Target, a WYL domain-containing protein from Enterobacteriaceae (possibly one domain of it): MQAPDHRRIHFLHHGHHQSGVAPYRLICLEGEWYLAAVTGERIQVFTLSAITDVVMTIGGFTRSSHIRRIFEDPRFIQALPHFQYISRLIRE

Starting design, a 65-residue minibinder: MRRRRRRRLYRLYVRDERGRVYEVEIEDPAPPGLSPRAALALAKLAVAMPGAGVRPDRVVIRRVD

The site centered on the target's strands, where L26, W33, L35 and M56 offered a nonpolar surface beside a loop carrying R7. The binder covered it with its helix and the following loop, and reached target R7 with D16, E17 and Y22. Below, residues belong to the binder unless marked as the target's, and the parent is the best design at the time. All structures and effects on binding were computed, and none was measured experimentally.

In round 1, E17Y+R20Q+L45E was computed to be strongly unfavorable. No reliable pose emerged, so any explanation rests on the parent's contacts. E17 had formed a salt bridge with target R7, and L45 had rested on target L26. Losing that bridge while putting a carboxylate against a leucine probably outweighed any relief from removing R20's positive charge near target R7.

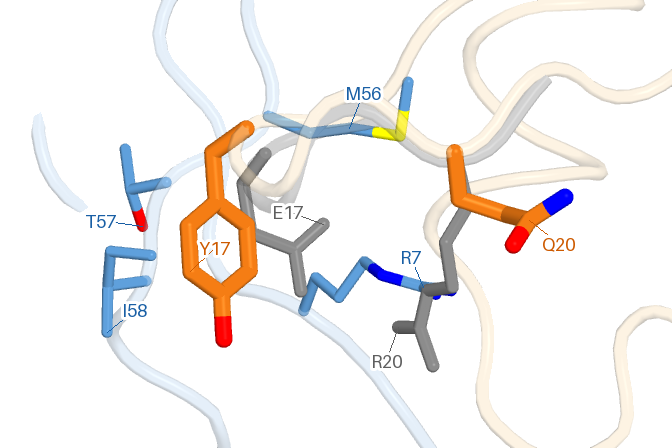
E17Y and R20Q overlaid on the parent's pose near target R7, M56, T57 and I58, with old side chains gray, new ones orange and target residues blue. Dashes in these pictures mark polar contacts in a single prediction; the discussion ignores those that don't recur across predictions.

Round 2, M49V+P50L+A52D, left predicted binding about unchanged and was not kept. Valine retained methionine's packing on target Y24, R25 and L26 but no longer reached target H6, P23 or L35. In a shifted pose, its backbone hydrogen-bonded to target R63, and D52 gained a salt bridge to target R7 as D16 lost its own. Gains and losses apparently cancelled.

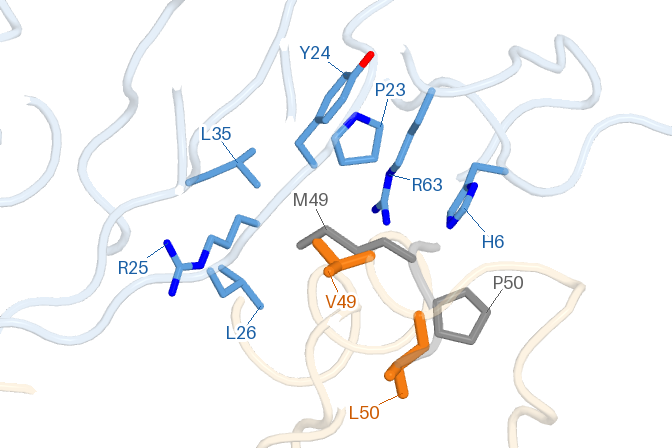
M49V and P50L with target H6, P23, Y24, R25, L26, L35 and R63.

The round 3 variant, D16R+K44E+L45G, was predicted to bind much more weakly, and it could not be placed with confidence. D16R turned a salt-bridge partner of target R7 into a like charge. K44E removed the amine that had hydrogen-bonded to the backbone of target V54, and glycine left no side chain to cover target L26. Any of these could have been costly.

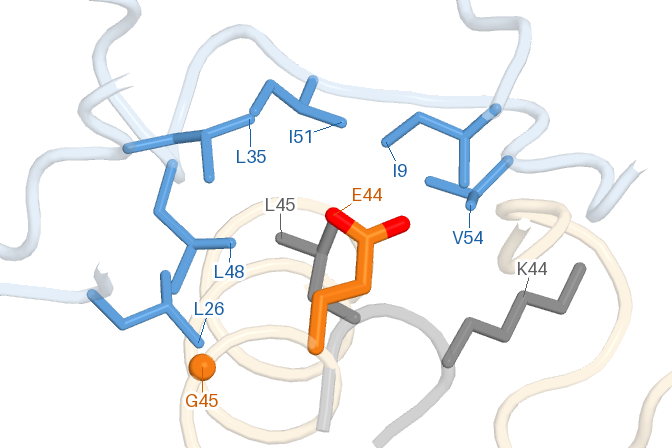
L45G and K44E on the parent's pose, with target L26, L35, I51 and V54.

A48Q+M49W+R58V, in round 4, was computed to be highly unfavorable and gave no dependable pose. A48 had sat against target M56, close enough for a backbone-to-backbone hydrogen bond with target R7, so glutamine may not have fitted. Tryptophan may likewise have crowded M49's place along target P23 to L26, while R58V shortened a side chain that had leaned on target W33.

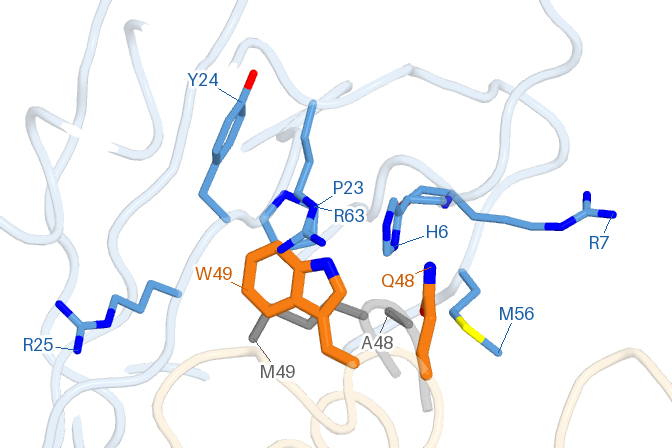
M49W and A48Q near target H6, R7, P23, Y24 and M56.

Round 5 introduced A38Q+L42F+G51R, which was predicted to bind more tightly and became the parent. F42 packed against target L26 and W33, where an aromatic ring plausibly suited the tryptophan, although leucine's contact with target L48 was lost, as was V47's backbone hydrogen bond to target R7. Q38 only grazed target L48 and S49, and R51 brushed target P4, H6 and R63. The individual contributions were not separated.

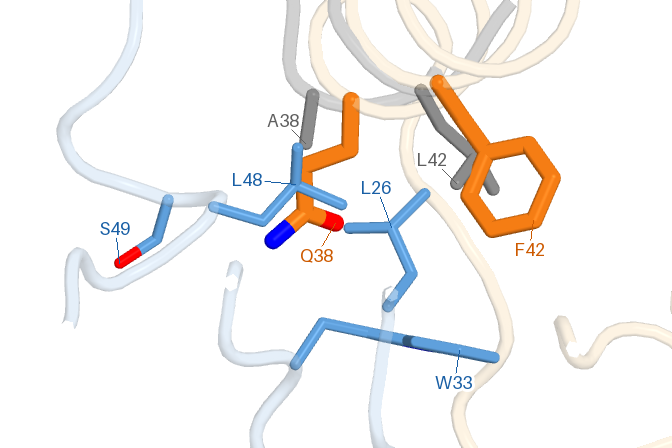
L42F and A38Q with target L26, W33, L48 and S49.

In round 6, Y22N+R37N+L45N was computed to be very unfavorable, and the binder's position became uncertain. Y22 had hydrogen-bonded to target R7, and R37 to the backbone of target S49. Asparagine can form such bonds but may have been too short, and at position 45 it was a polar substitute for a leucine lying on target L26.

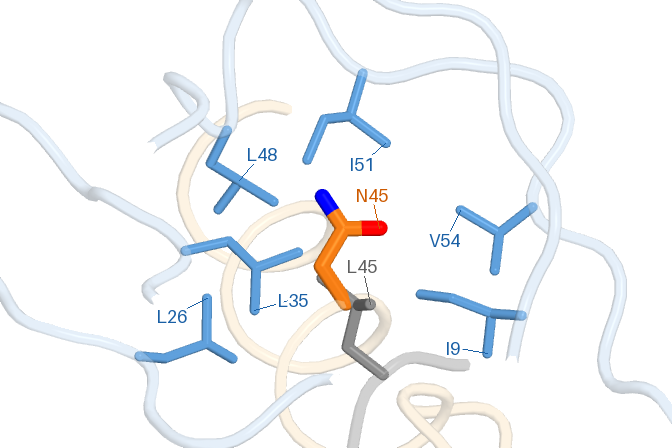
L45N on the parent's pose among target I9, L26, L35, L48, I51 and V54.

With D16L+L34V+Q38R in round 7, the design was predicted to bind far more weakly. Its pose was unresolved. Leucine might have preserved D16's packing on target M56, but it could not pair with the charge of target R7. Valine offered less reach than L34 toward target W33, and R38 added a charge near target L48 and S49.

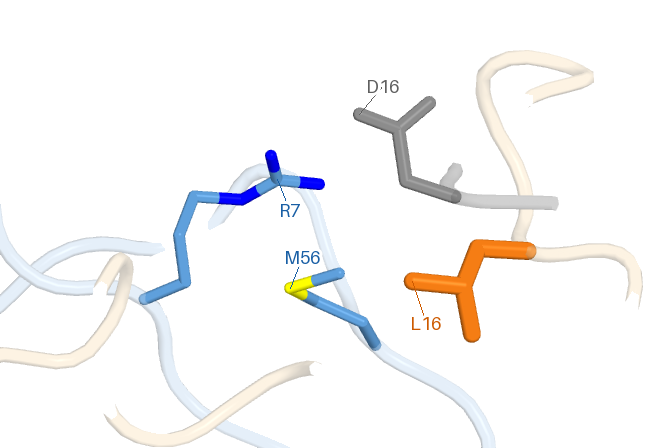
D16L beside target R7 and M56.

Round 8 tested L34A+A52S+I61A, computed to be strongly unfavorable, with no trustworthy pose. L34A cut back a contact with target W33, whereas A52 had only skimmed target H6, Y24 and R25. I61, in the third strand, had no consistent target contact, so any cost of truncating it may have come through the binder's own fold.

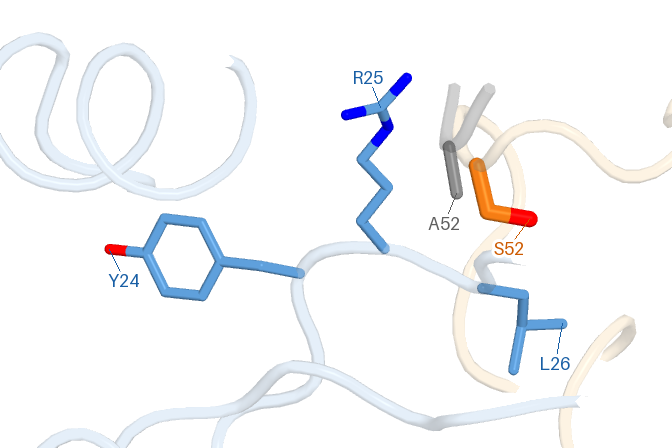
A52S near target Y24, R25 and L26.

R20Y+V47F+M49Y followed in round 9 and was predicted to bind much more weakly. No clear binding mode remained. In the parent, V47 had met target M56, and the flexible M49 had stretched across target P23 to L26 and L35. Rigid aromatic rings may have been too bulky at these spots, echoing the set that contained M49W.

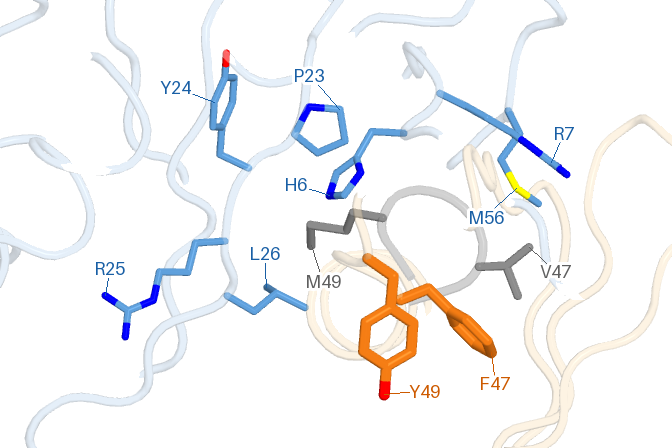
M49Y and V47F on the parent's pose, with target H6, P23, Y24, L26 and M56.

In round 10, P50S+A52S+I61A was computed to be highly unfavorable and left the pose undetermined. The contacts did not explain this, since P50 had only lightly touched target D5 and H6 and A52 was similarly peripheral. A52S and I61A were shared with round 8, making either a suspect.

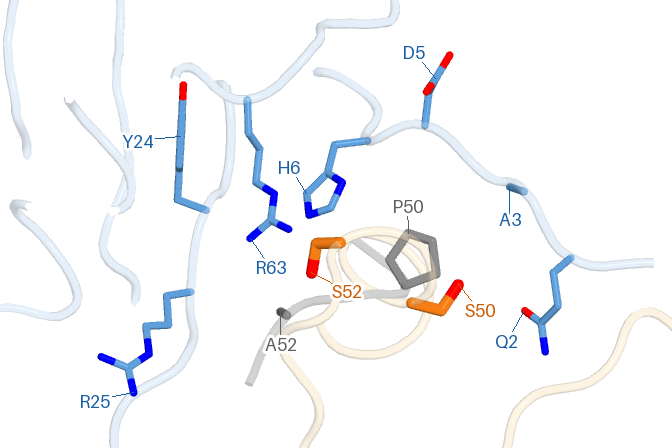
A52S and P50S on the parent's pose near target D5, H6, Y24, R25 and R63.

Round 11, D16Q+E17N+L45Y, gave a design predicted to bind far more weakly, without a credible pose. Neutral amides replaced both acids, ruling out D16's salt bridge to target R7 and shortening the residue that had lain along target M56, T57 and I58. Tyrosine, larger and more polar than leucine, may also have fitted poorly against target L26.

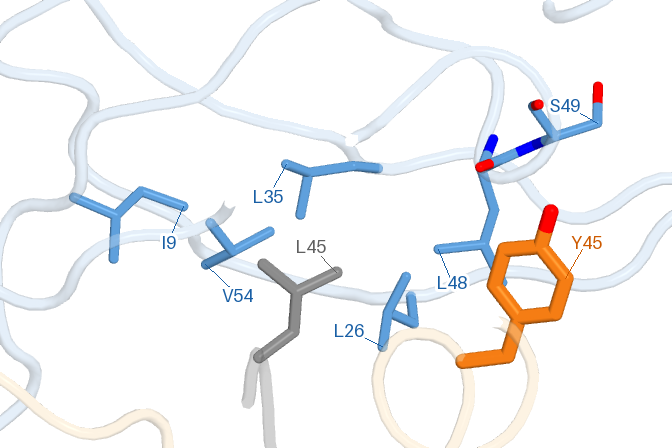
L45Y on the parent's pose among target I9, L26, L35, L48, S49 and V54.

E17Q+R51E+R55H was computed to be unfavorable in round 12, and its placement was unreliable. E17 had packed along target M56 to I58, while R51 had only brushed target P4, H6 and R63, and R55 target W33. The set changed the charges around the rim, but these contacts pointed to no clear cause.

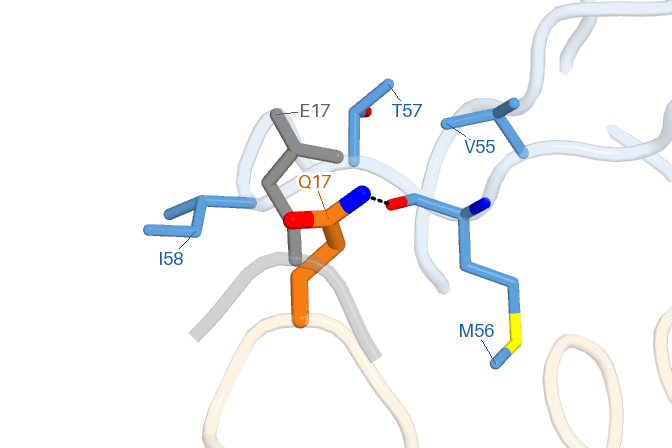
E17Q with target V55, M56, T57 and I58.

The round 13 design, Y22I+A52S+G53D, was predicted to bind more weakly. D53 gained a salt bridge with target R63, but I22 and S52 made no lasting contact. Target R7 lost its hydrogen bond from Y22, its salt bridge with D16 and its backbone bond with A48. The new ion pair apparently could not compensate for that network.

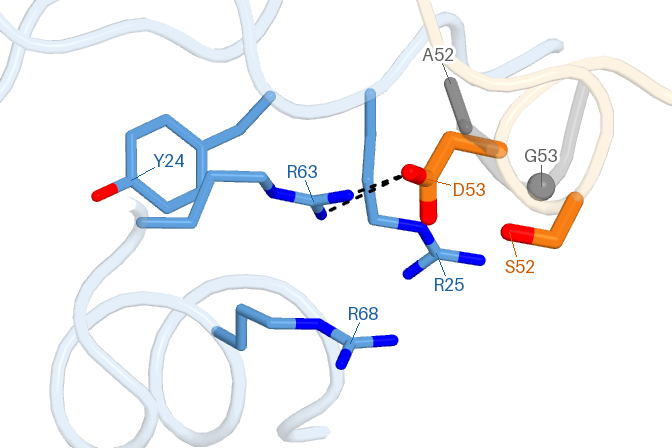
G53D and A52S with target Y24, R25, R63 and R68.

In round 14, R18Y+K44Q+A48H was computed to be very unfavorable, and no convincing complex was found. R18 had hardly reached target I58, so the helix mutations seemed likelier causes. Glutamine may have fallen short of K44's hydrogen bond to the backbone of target V54, and histidine, like glutamine earlier, may have overfilled A48's space by target R7 and M56.

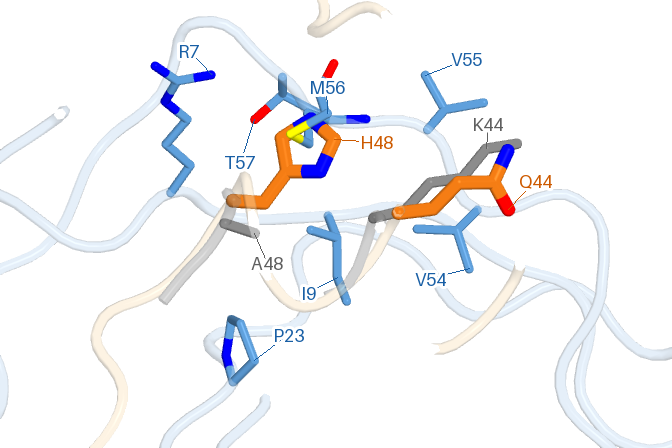
A48H and K44Q on the parent's pose, with target R7, I9, P23, V54 and M56.

Round 15 combined D28S+P31N+A52S, which was computed to be favorable and was carried forward. The S52 hydroxyl hydrogen-bonded to target R63, which alanine's methyl could not do, and L45 gained packing on target L35 and V54. S28 and N31 made no persistent target contact and may have acted indirectly. A52S had also appeared in three unfavorable sets, so its companions probably mattered.

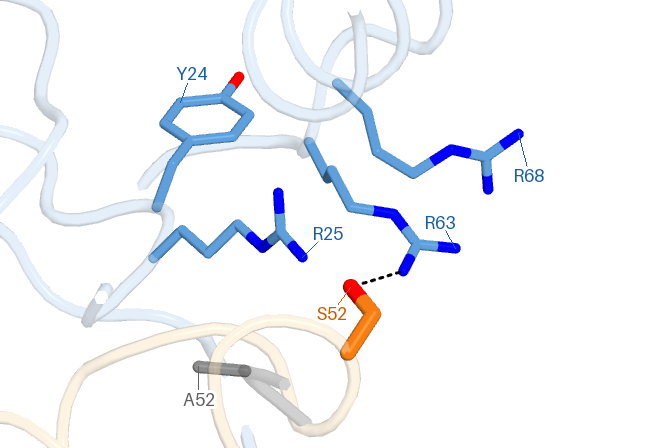
A52S with target Y24, R25, R63 and R68.

With V47I+V54I+R58H, the round 16 design was predicted to bind more tightly and replaced the parent. I47 stayed on target M56, though without the backbone hydrogen bond to target R7 seen in the parent. I54 packed against target L26, which valine had only grazed, and H58 settled on target W33. Elsewhere, S28 hydrogen-bonded to target W33, P29 met target C28 and L45 reached target I9, while L34 left target W33 and L45 left target V54. Modest changes in shape seemed to improve the overall fit.

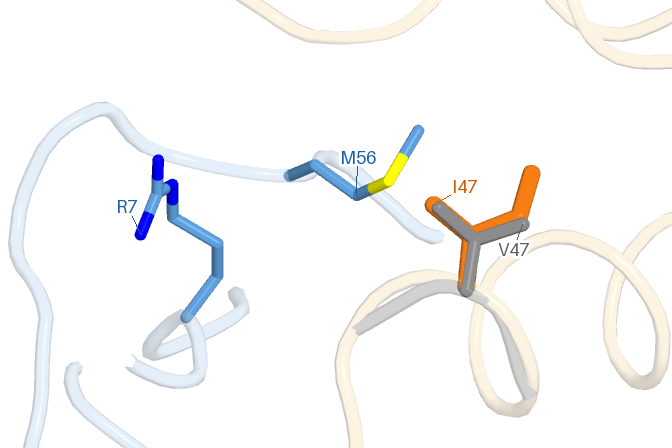
V47I beside target R7 and M56.

In round 17, R37I+L45K+I54G was computed to be strongly unfavorable and yielded no reliable pose. Lysine would have brought a charge among target I9, L26 and L35, and glycine removed the side chain newly packed on target L26. R37 had scarcely touched target T52, so the lost hydrophobic packing was the more plausible cause.

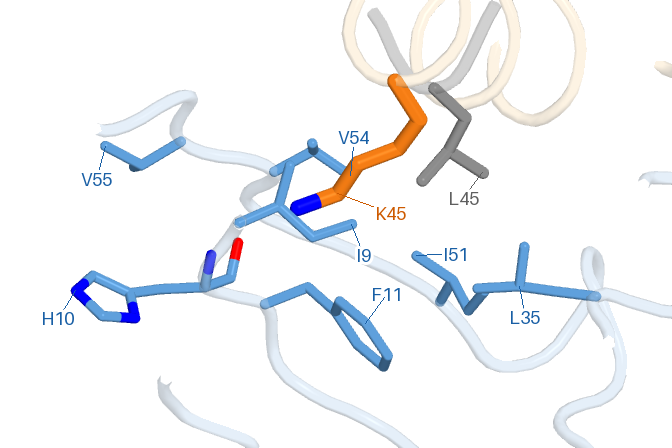
L45K on the parent's pose among target I9, F11, L35, I51 and V54.

R20I+M49L+P50L, in round 18, was predicted to bind much more weakly, with an uncertain pose. R20 had contacted target Q2, M49 target P23 to L26, and P50 target H6, F61 and R63. P50L had been tolerated alongside M49V and A52D in round 2, when proline contributed little contact. The loop may since have become more closely fitted and less forgiving.

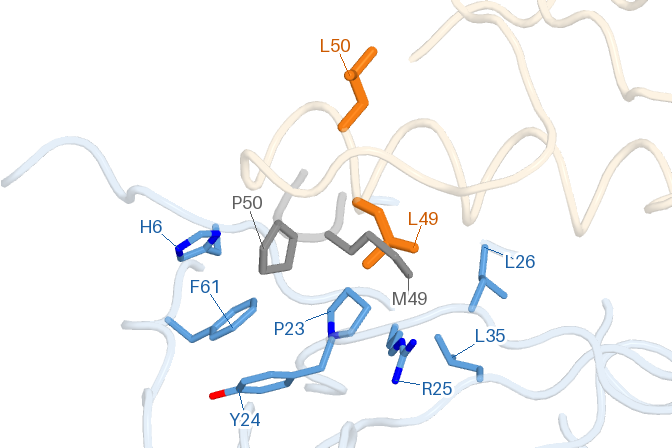
M49L and P50L with target H6, P23, Y24, R25, L26, L35 and F61.

Round 19 made P32A+G33P+I61V, which was computed to be favorable and was kept. A32 packed against target G31, while P33 and V61 had no regular target contact. Moving the proline may have reshaped that loop. Farther away, S52 gained a hydrogen bond to target H6, P50 exchanged target F61 and R63 for target D5, and L45 lost target I9. Unlike alanine, valine preserved a branched, strand-favoring side chain at position 61.

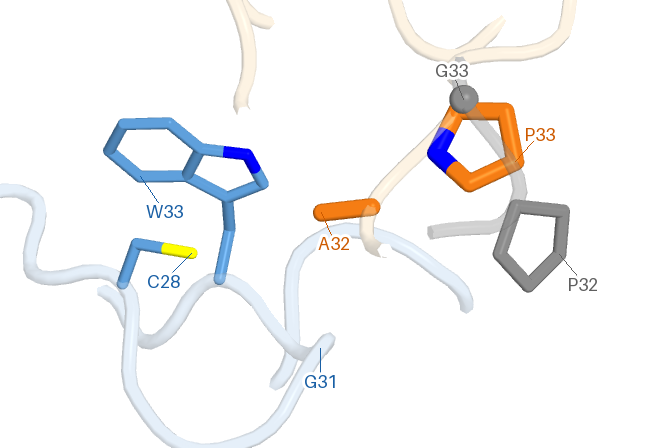
P32A and G33P near target C28, G31 and W33, with the old binder overlaid on the new pose.

The round 19 design was the best overall and was predicted to bind far more tightly than the start. It carried the mutations of rounds 5, 15, 16 and 19.

Final design: MRRRRRRRLYRLYVRDERGRVYEVEIESPANAPLSPRQALAFAKLAIAMPRSGIRPDHVVVRRVD

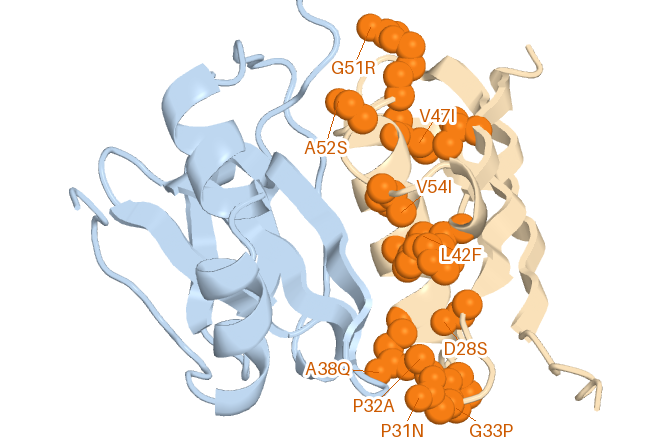
The final complex, with the target pale blue, the binder pale orange and side chains that differ from the start as orange spheres.

Against this target, the predictions favored a closely fitted hydrophobic center: leucine at 45 on target L26 and L35, an aromatic ring at 42 on target L26, W33 and L48, isoleucines at 47 and 54 on target M56 and L26 respectively, and flexible methionine at 49 along target P23 to R25. They also favored holding target R7 with an acid at 16, tyrosine at 22 and the backbone of a small residue at 48, while lysine at 44 reached the backbone of target V54. At the rim, the favored design set S28, P29 and H58 around target W33, A32 on target G31, R51 against the charge of target D5, and S52 within hydrogen-bonding reach of target H6 and R63.

Because mutations always came in sets, these preferences remain inferences. The predictions disfavored every set that made position 45 charged, polar, aromatic or glycine, enlarged A48, put an aromatic ring at 49, replaced D16, Y22 or K44, or cut position 61 back to alanine.